Biochemist: Which surface of the target, a bacterial response regulator, does this nanobody cover?

The target sequence is MGTKKILVVDDDPLTCELISKILEINGFETAIVTEHKKVLETTKNEQPDLILMDYHLGTTHGLEILQLVKAKPWGQDIPIIIASGIDRKSVVLDAGADAFLLKPFDWAELVAAVNDLLQE

The starting nanobody is QVQLQESGGGLVQAGGSLRLSCAASGTTFSGKLTGWYRQAPGKERELVASIFIGDITVYADSVKGRFTISRDNAKNTVYLQMNSLKPEDTAVYYCAVNKGGRISLSEEYFYWGQGTQVTVSS

A model of the two together, with the target as the first chain:
């Protein structure tokens, strides 16, 4: 069976490692990006089934990256979850995100959101 | 009332080892993100190691291969085995446990111990 791959995008490498390990014990493969400038190239190369992306990525916002990914033929159908410490749900969904997670979230919330988006 | 009590700190020569322990009351380590942080003089407190569900562990790059975090849920105690200690490891070490089952390394979501001093002489 093909294992689903999640791209984890956060500028904090330790947060990326923690989230990736949680996803991996829940049956997913992961790839990590800590630099916003590398998200497009990595998405193209890794071909993830879903992107989990922090709203704040250093000097840029995840909404800008979301729009760039959605504008690409190879990226437009990849579901994107935006995570933020501030409730930005309506803003990110209006911008084209597929789901929103308010930080801090339980690991069960994360896994449920991923499963919901990966079920067709 | 949550209380975390660290023990096992002290003075050690470079290359030596120490084992830190942290016992909790008023909360449990099982199922919660738990970790060790350290603060050297003049520096911000930083994550050293954390442990979570399924014995998931995360280590700061500066301690990988030298430090090991572990947990004994029956004793409600978390440990940090510190090997190959360097003068740069000198700091106050804090035990921390997340206030819920949430995923965050941010300090505001943790209960904190009082700290134990580790001093590594050259």
């Amino acid at each position: 069976m093909g294992t689903k791959k999640i791209l984890v995008v956060d500028d904090d490498p330790l947060t990326c490692e923690l989230i990736s390990k949680i996803l991996e014990i829940n049956g997913f493969e992961t790839a990590i990006v800590t630099e916003h400038k590398k998200v497009l190239e990595t998405t193209k190369n890794e071909q993830p089934d879903l992107i989990l992306m922090d709203y704040h990525l250093g000097t840029t916002h995840g909404l800008e990256i979301l729009q760039l990914v959605k504008a690409k033929p190879w990226g437009q159908d990849i579901p994107i979850i935006i995570a933020s410490g501030i409730d930005r749900k309506s803003v990110v969904l209006d911008a084209g995100a597929d789901a929103f997670l308010l930080k801090p979230f339980d690991w069960a919330e994360l896994v449920a959101a991923v499963n919901d988006l990966l079920q067709e | 009332q949550v209380q975390l009590q660290e023990s096992g700190g002290g003075l050690v020569q470079a290359g030596g080892s120490l084992r830190l322990s942290c016992a909790a009351s008023g909360t449990t380590f099982s199922g919660k993100l738990t970790g060790w942080y350290r603060q050297a003089p003049g520096k911000e407190r930083e994550l050293v190691a954390s442990i979570f569900i399924g014995d998931i562990t995360v280590y700061a790059d500066s301690v990988k291969g030298r430090f090991t975090i572990s947990r004994d849920n029956a004793k409600n105690t978390v440990y940090l085995q510190m090997n190959s200690l360097k003068p740069e490891d000198t700091a106050v070490y804090y035990c921390a446990v997340n206030k819920g089952g949430r995923i965050s390394l941010s300090e505001e979501y943790f209960y904190w111990g009082q700290g134990t001093q580790v001093t590594v002489s050259s």

Structural biologist: It covers a largely hydrophobic helix face, formed by target L14, L18, I22 and I25 and bordered by E17 and K21, plus the neighbouring stretch from P104 to W107. All the structures and binding effects we discuss are computed, not measured.

Biochemist: Does the nanobody hold the target more tightly with I103→Y in CDR3?

Structural biologist: Seemingly not; its predicted grip loosens greatly. Binder I103 nestles among target L18, I22, F105, D106 and W107, with a backbone-to-backbone hydrogen bond to that F105. The tyrosine candidate cannot be placed reliably, perhaps because its large, polar-tipped ring does not fit there.

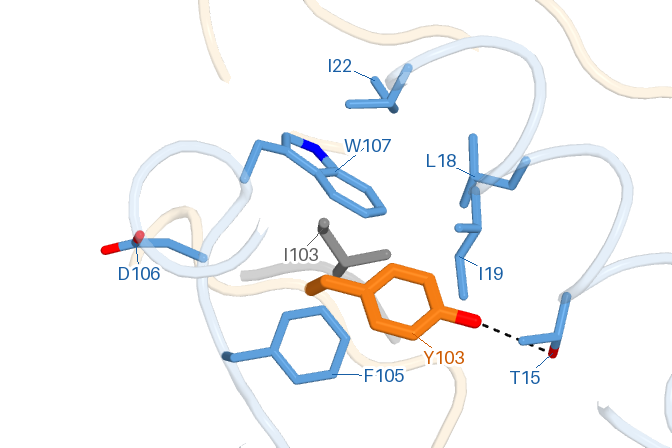
I103→Y, with the old side chain gray, the new one orange and target residues, including I22, F105 and W107, blue. Each close-up shows one of several predicted models, with close polar atoms joined by dashes; the text counts only contacts that most of the models share.

Biochemist: If F52→L were made in CDR2, would binding suffer?

Structural biologist: Yes, predicted binding would suffer badly. Binder F52 rests against target I22 and W107, and with leucine no convincing complex emerges. Leucine is still hydrophobic, so the ring's size and flat shape probably matter.

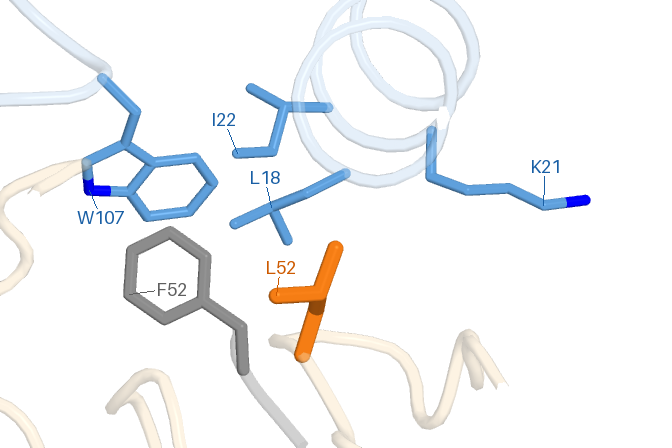
F52→L beside target L18, K21, I22 and W107.

Biochemist: Does L33→K + V58→T + Y109→F, a substitution in each CDR, leave binding intact?

Structural biologist: No, it severely impairs modelled binding. Binder L33 touches target L18, binder V58 meets target L14, E17 and L18, and binder Y109 lies against target P104. The new contacts are too uncertain to describe. Adding charge and polarity over the target's leucines may be costly, but the effects cannot be separated.

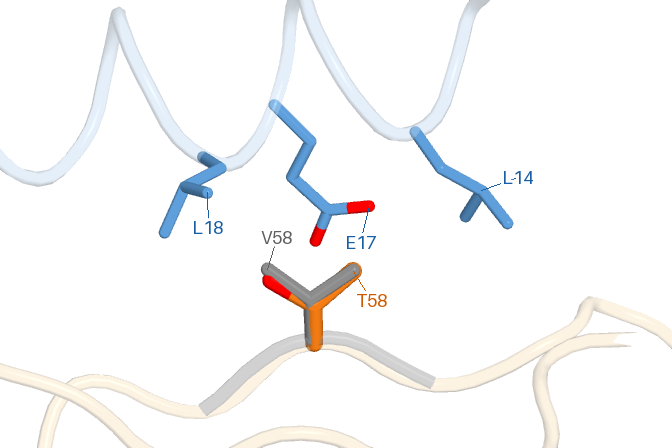
V58→T overlaid on the earlier design's pose, near target L14, E17 and L18.

Biochemist: Would you say I56→Y + V58→R + R102→I pushes affinity up or down?

Structural biologist: Down, by prediction. In CDR2, I56 covers target K21, I22 and I25, and V58 sits along the same helix. In CDR3, R102 touches target P104 and hydrogen-bonds to its backbone, which an isoleucine side chain cannot do. With no dependable structure for this candidate, the cause stays open.

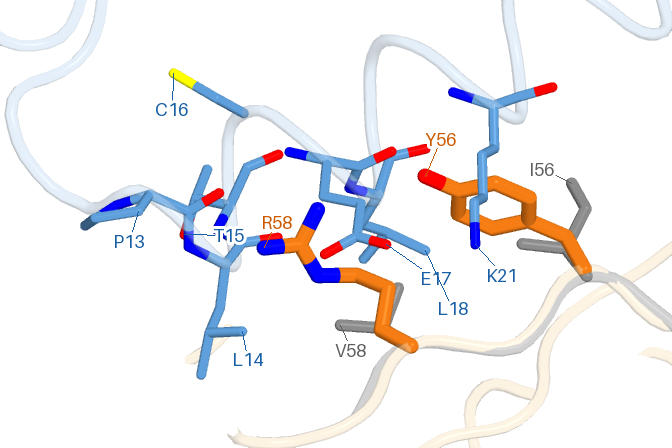
I56→Y + V58→R overlaid on the earlier design's pose, near target L14, E17, L18 and K21.

Biochemist: Does I56→E + V58→H give a tighter hold?

Structural biologist: Apparently not; the computed hold is far weaker, with no trustworthy bound arrangement. Both CDR2 positions trade branched hydrocarbon for polar groups, which plausibly suit the helix's greasy face poorly, even with target K21 nearby to pair with glutamate.

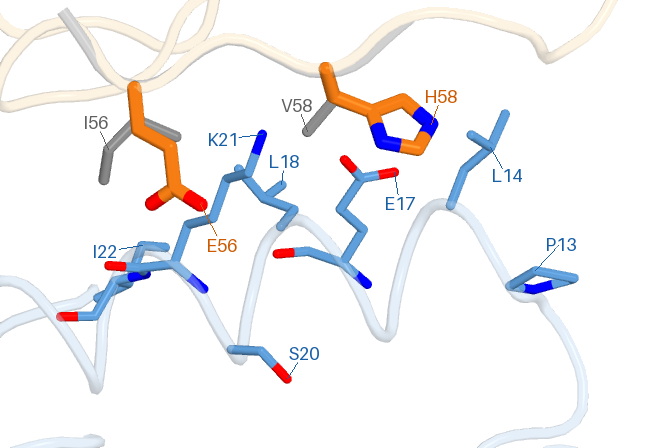
I56→E + V58→H overlaid on the earlier design's pose, near target L14, E17, L18, K21 and I22.

Biochemist: Would binding suffer with L105→F in CDR3?

Structural biologist: No, it is actually predicted to improve. Binder L105 contacts target L14 and L18; phenylalanine keeps both and also reaches target T15. The broader ring seems to cover the helix more fully. This becomes the best design so far.

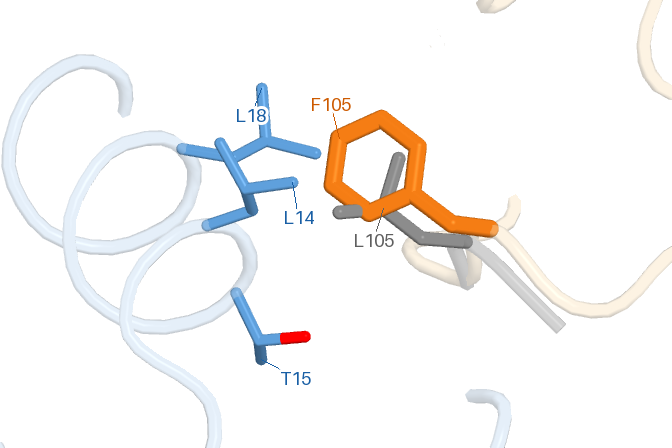
L105→F beside target L14, T15 and L18.

Biochemist: On that background, does F52→I + Y109→T preserve binding?

Structural biologist: No, expected binding falls sharply. Binder F52 now touches target L18 as well as I22 and W107, while binder Y109 leans on target P104. The candidate has no credible docking, possibly because smaller, branched side chains cannot replace those aromatic surfaces.

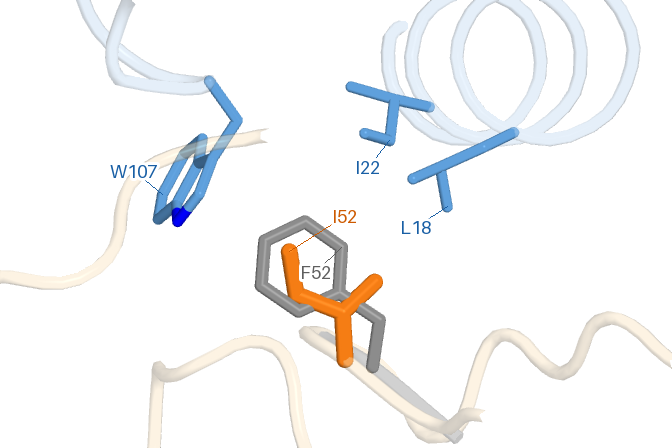
F52→I beside target L18, I22 and W107.

Biochemist: Which way does G101→S + R102→E in CDR3 move affinity?

Structural biologist: Up, in the prediction. Binder G101 grazes target F105, D106 and W107, and serine grazes only the last two. Binder E102 stays against target P104 but lacks arginine's hydrogen bond, and binder I103 loses contact with target L18 and W107. These contacts do not explain the gain. Both substitutions are carried forward.

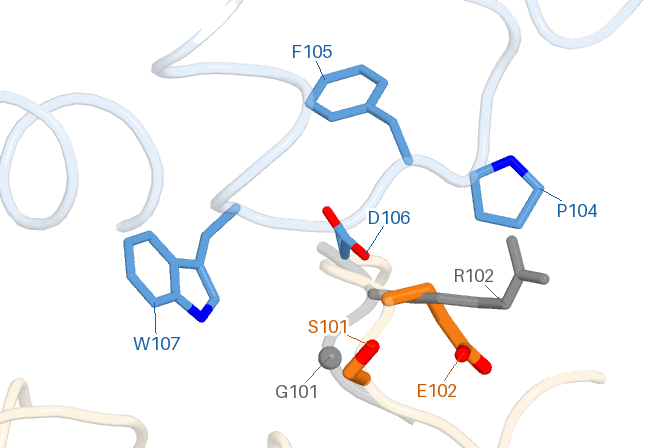
G101→S + R102→E beside target P104, F105, D106 and W107.

Biochemist: Does I56→Y alone make the nanobody cling more tightly?

Structural biologist: Seemingly not; its modelled grip is much looser. Binder I56 fits against target K21, I22 and I25, whereas tyrosine yields no well-defined complex. I infer that this spot prefers a compact aliphatic side chain.

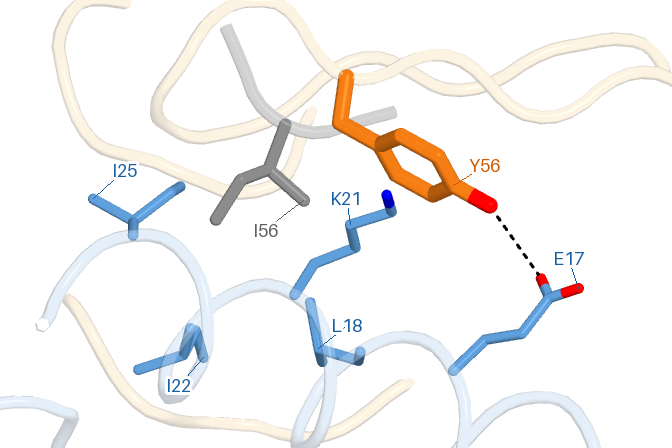
I56→Y beside target E17, L18, K21, I22 and I25.

Biochemist: If F52→R were made, would binding be harmed?

Structural biologist: Yes, the predicted harm is large, and the nanobody's position becomes uncertain. Arginine would put a flexible, charged group where phenylalanine meets target L18, I22 and W107, presumably a poor match for that nonpolar patch.

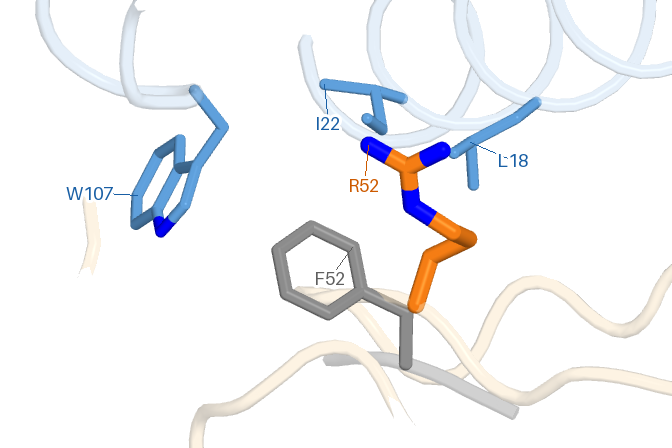
F52→R overlaid on the earlier design's pose, near target L18, I22 and W107.

Biochemist: Does G100→S + F105→L in CDR3 leave binding intact?

Structural biologist: No, it impairs computed binding. Binder position 100 has no lasting target contact either way, and leucine at 105 keeps target L14 and L18 but gives up T15. Binder F52 also loses target L18, although binder E102 gains target F105 and binder I103 regains target W107. Undoing the earlier phenylalanine gain is the likely cause, though serine may contribute.

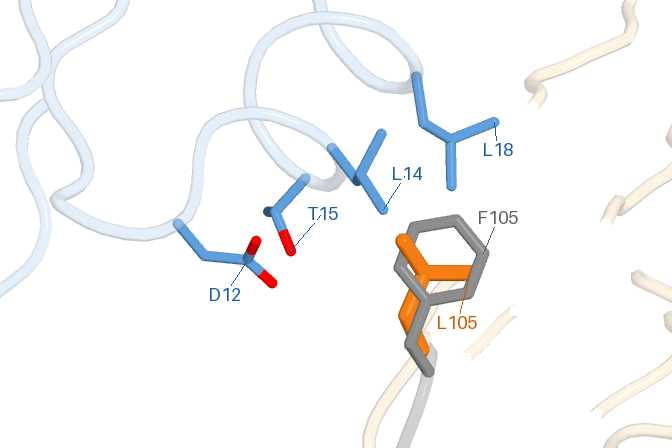
Binder F105→L beside target D12, L14, T15 and L18.

Biochemist: What is your view of Y59→F + F105→I + Y109→Q: affinity up or down?

Structural biologist: Far down, as modelled. Binder I105 merely brushes target D12 and T15, replacing the ring's firm contact with the helix, and binder Q109 only skims target P104. In CDR2, position 59 loses its faint touch on target E17, and V58 loses target L14. Binder E102 and I103 gain target F105 and W107 respectively, apparently too little to offset the thinner packing.

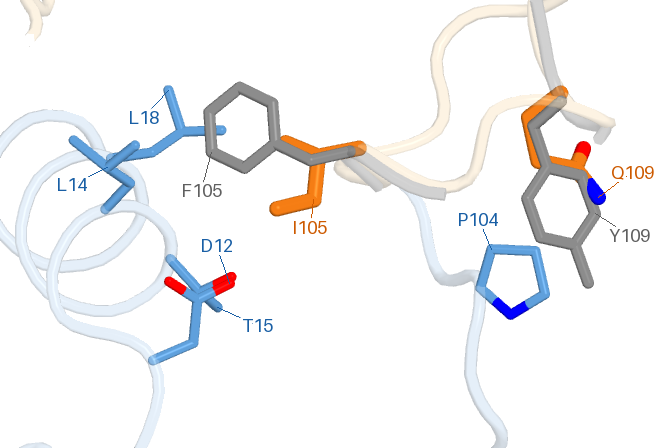
Binder F105→I + Y109→Q beside target D12, L14, T15, L18 and P104.

Biochemist: Does N98→V + E107→P + E108→D in CDR3 tighten the grip?

Structural biologist: Seemingly yes; predicted binding improves. None of these positions steadily touches the target before or after, but binder I103 gains contact with target D106 and W107. The effect may be indirect, through loop shape, since proline and valine restrict the backbone. No single substitution can be credited, and all three join the best design so far.

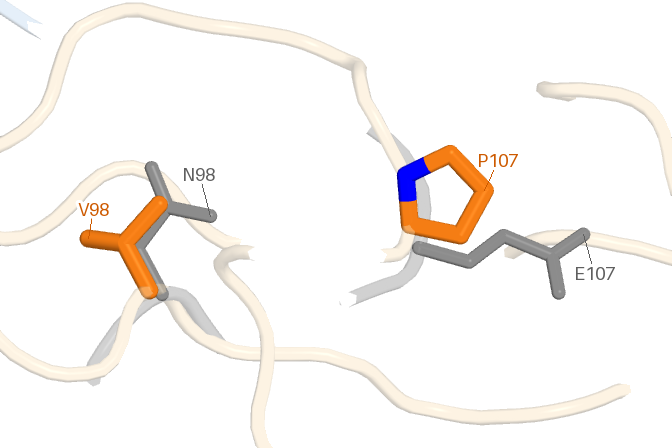
Binder N98→V + E107→P, with no target residue close enough to be drawn.

Biochemist: Would binding suffer with V58→K + S101→K?

Structural biologist: Yes, heavily, according to the prediction. Binder S101 now hydrogen-bonds to target D106, and binder V58 sits against target L14, E17 and L18. No reliable complex appears with the lysines. Despite the nearby acids, long charged chains may fit poorly at one or both sites.

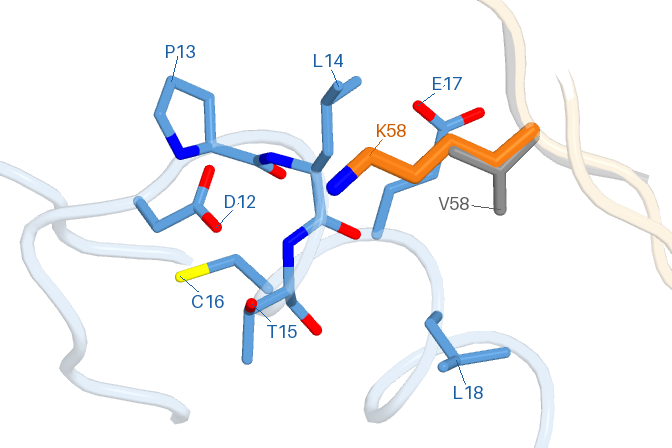
V58→K overlaid on the earlier design's pose, near target L14, E17 and L18.

Biochemist: Does Y59→W in CDR2 leave binding unharmed?

Structural biologist: No, it weakens predicted binding. Either ring only grazes target L14 and E17, but with tryptophan the salt bridge from binder framework K64 to target E17 disappears. The extra bulk may disturb that pairing.

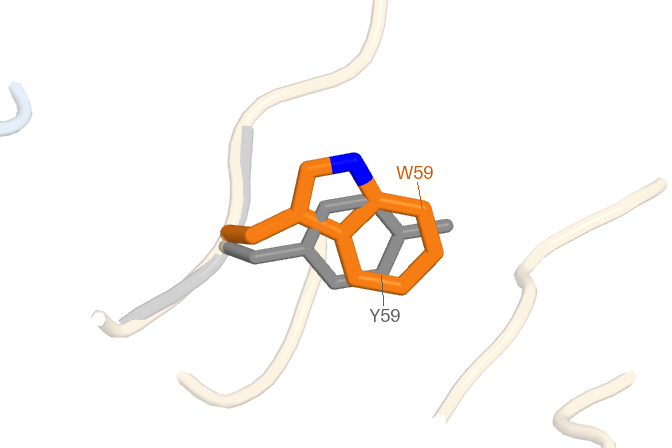
Binder Y59→W, with no target residue near enough to be drawn.

Biochemist: Does F52→L + S101→G push affinity up or down?

Structural biologist: Steeply down, by computation, leaving no clear binding geometry. It removes the ring that meets target L18, I22 and W107, along with the serine that bonds to target D106. F52→L alone does similar damage in the starting design, so it may suffice here.

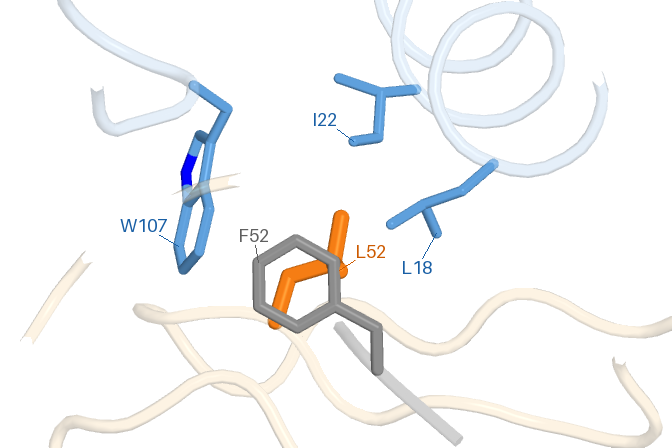
F52→L beside target L18, I22 and W107.

Biochemist: Which design is best overall?

Structural biologist: The one carrying N98→V + G101→S + R102→E + L105→F + E107→P + E108→D, all in CDR3. It is predicted to bind far better than the start, with moderate confidence in its interface.

Its sequence is QVQLQESGGGLVQAGGSLRLSCAASGTTFSGKLTGWYRQAPGKERELVASIFIGDITVYADSVKGRFTISRDNAKNTVYLQMNSLKPEDTAVYYCAVVKGSEISFSPDYFYWGQGTQVTVSS

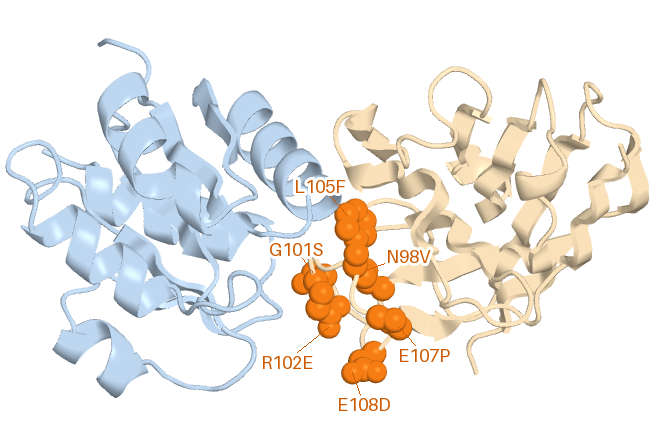
The final complex, with the target pale blue, the binder pale orange and side chains that differ from the start as orange spheres.

Biochemist: So what does this target want from a binder?

Structural biologist: The predictions favor closely fitted hydrophobic cover. That means phenylalanine at binder 52, against target L18, I22 and W107, and at binder 105, against target L14, T15 and L18. Aliphatic side chains suit binder 56 and 103, and probably 33 and 58, which change only in combinations. Around this core, the favored design keeps binder Y109 on target P104, pairs binder K64 with target E17, and hydrogen-bonds binder S101 to target D106. CDR3 residues outside the interface also seem able to help.

The predictions argue against shrinking either phenylalanine, putting tyrosine at binder 56 or 103 or tryptophan at 59, and bringing charge onto the hydrophobic face.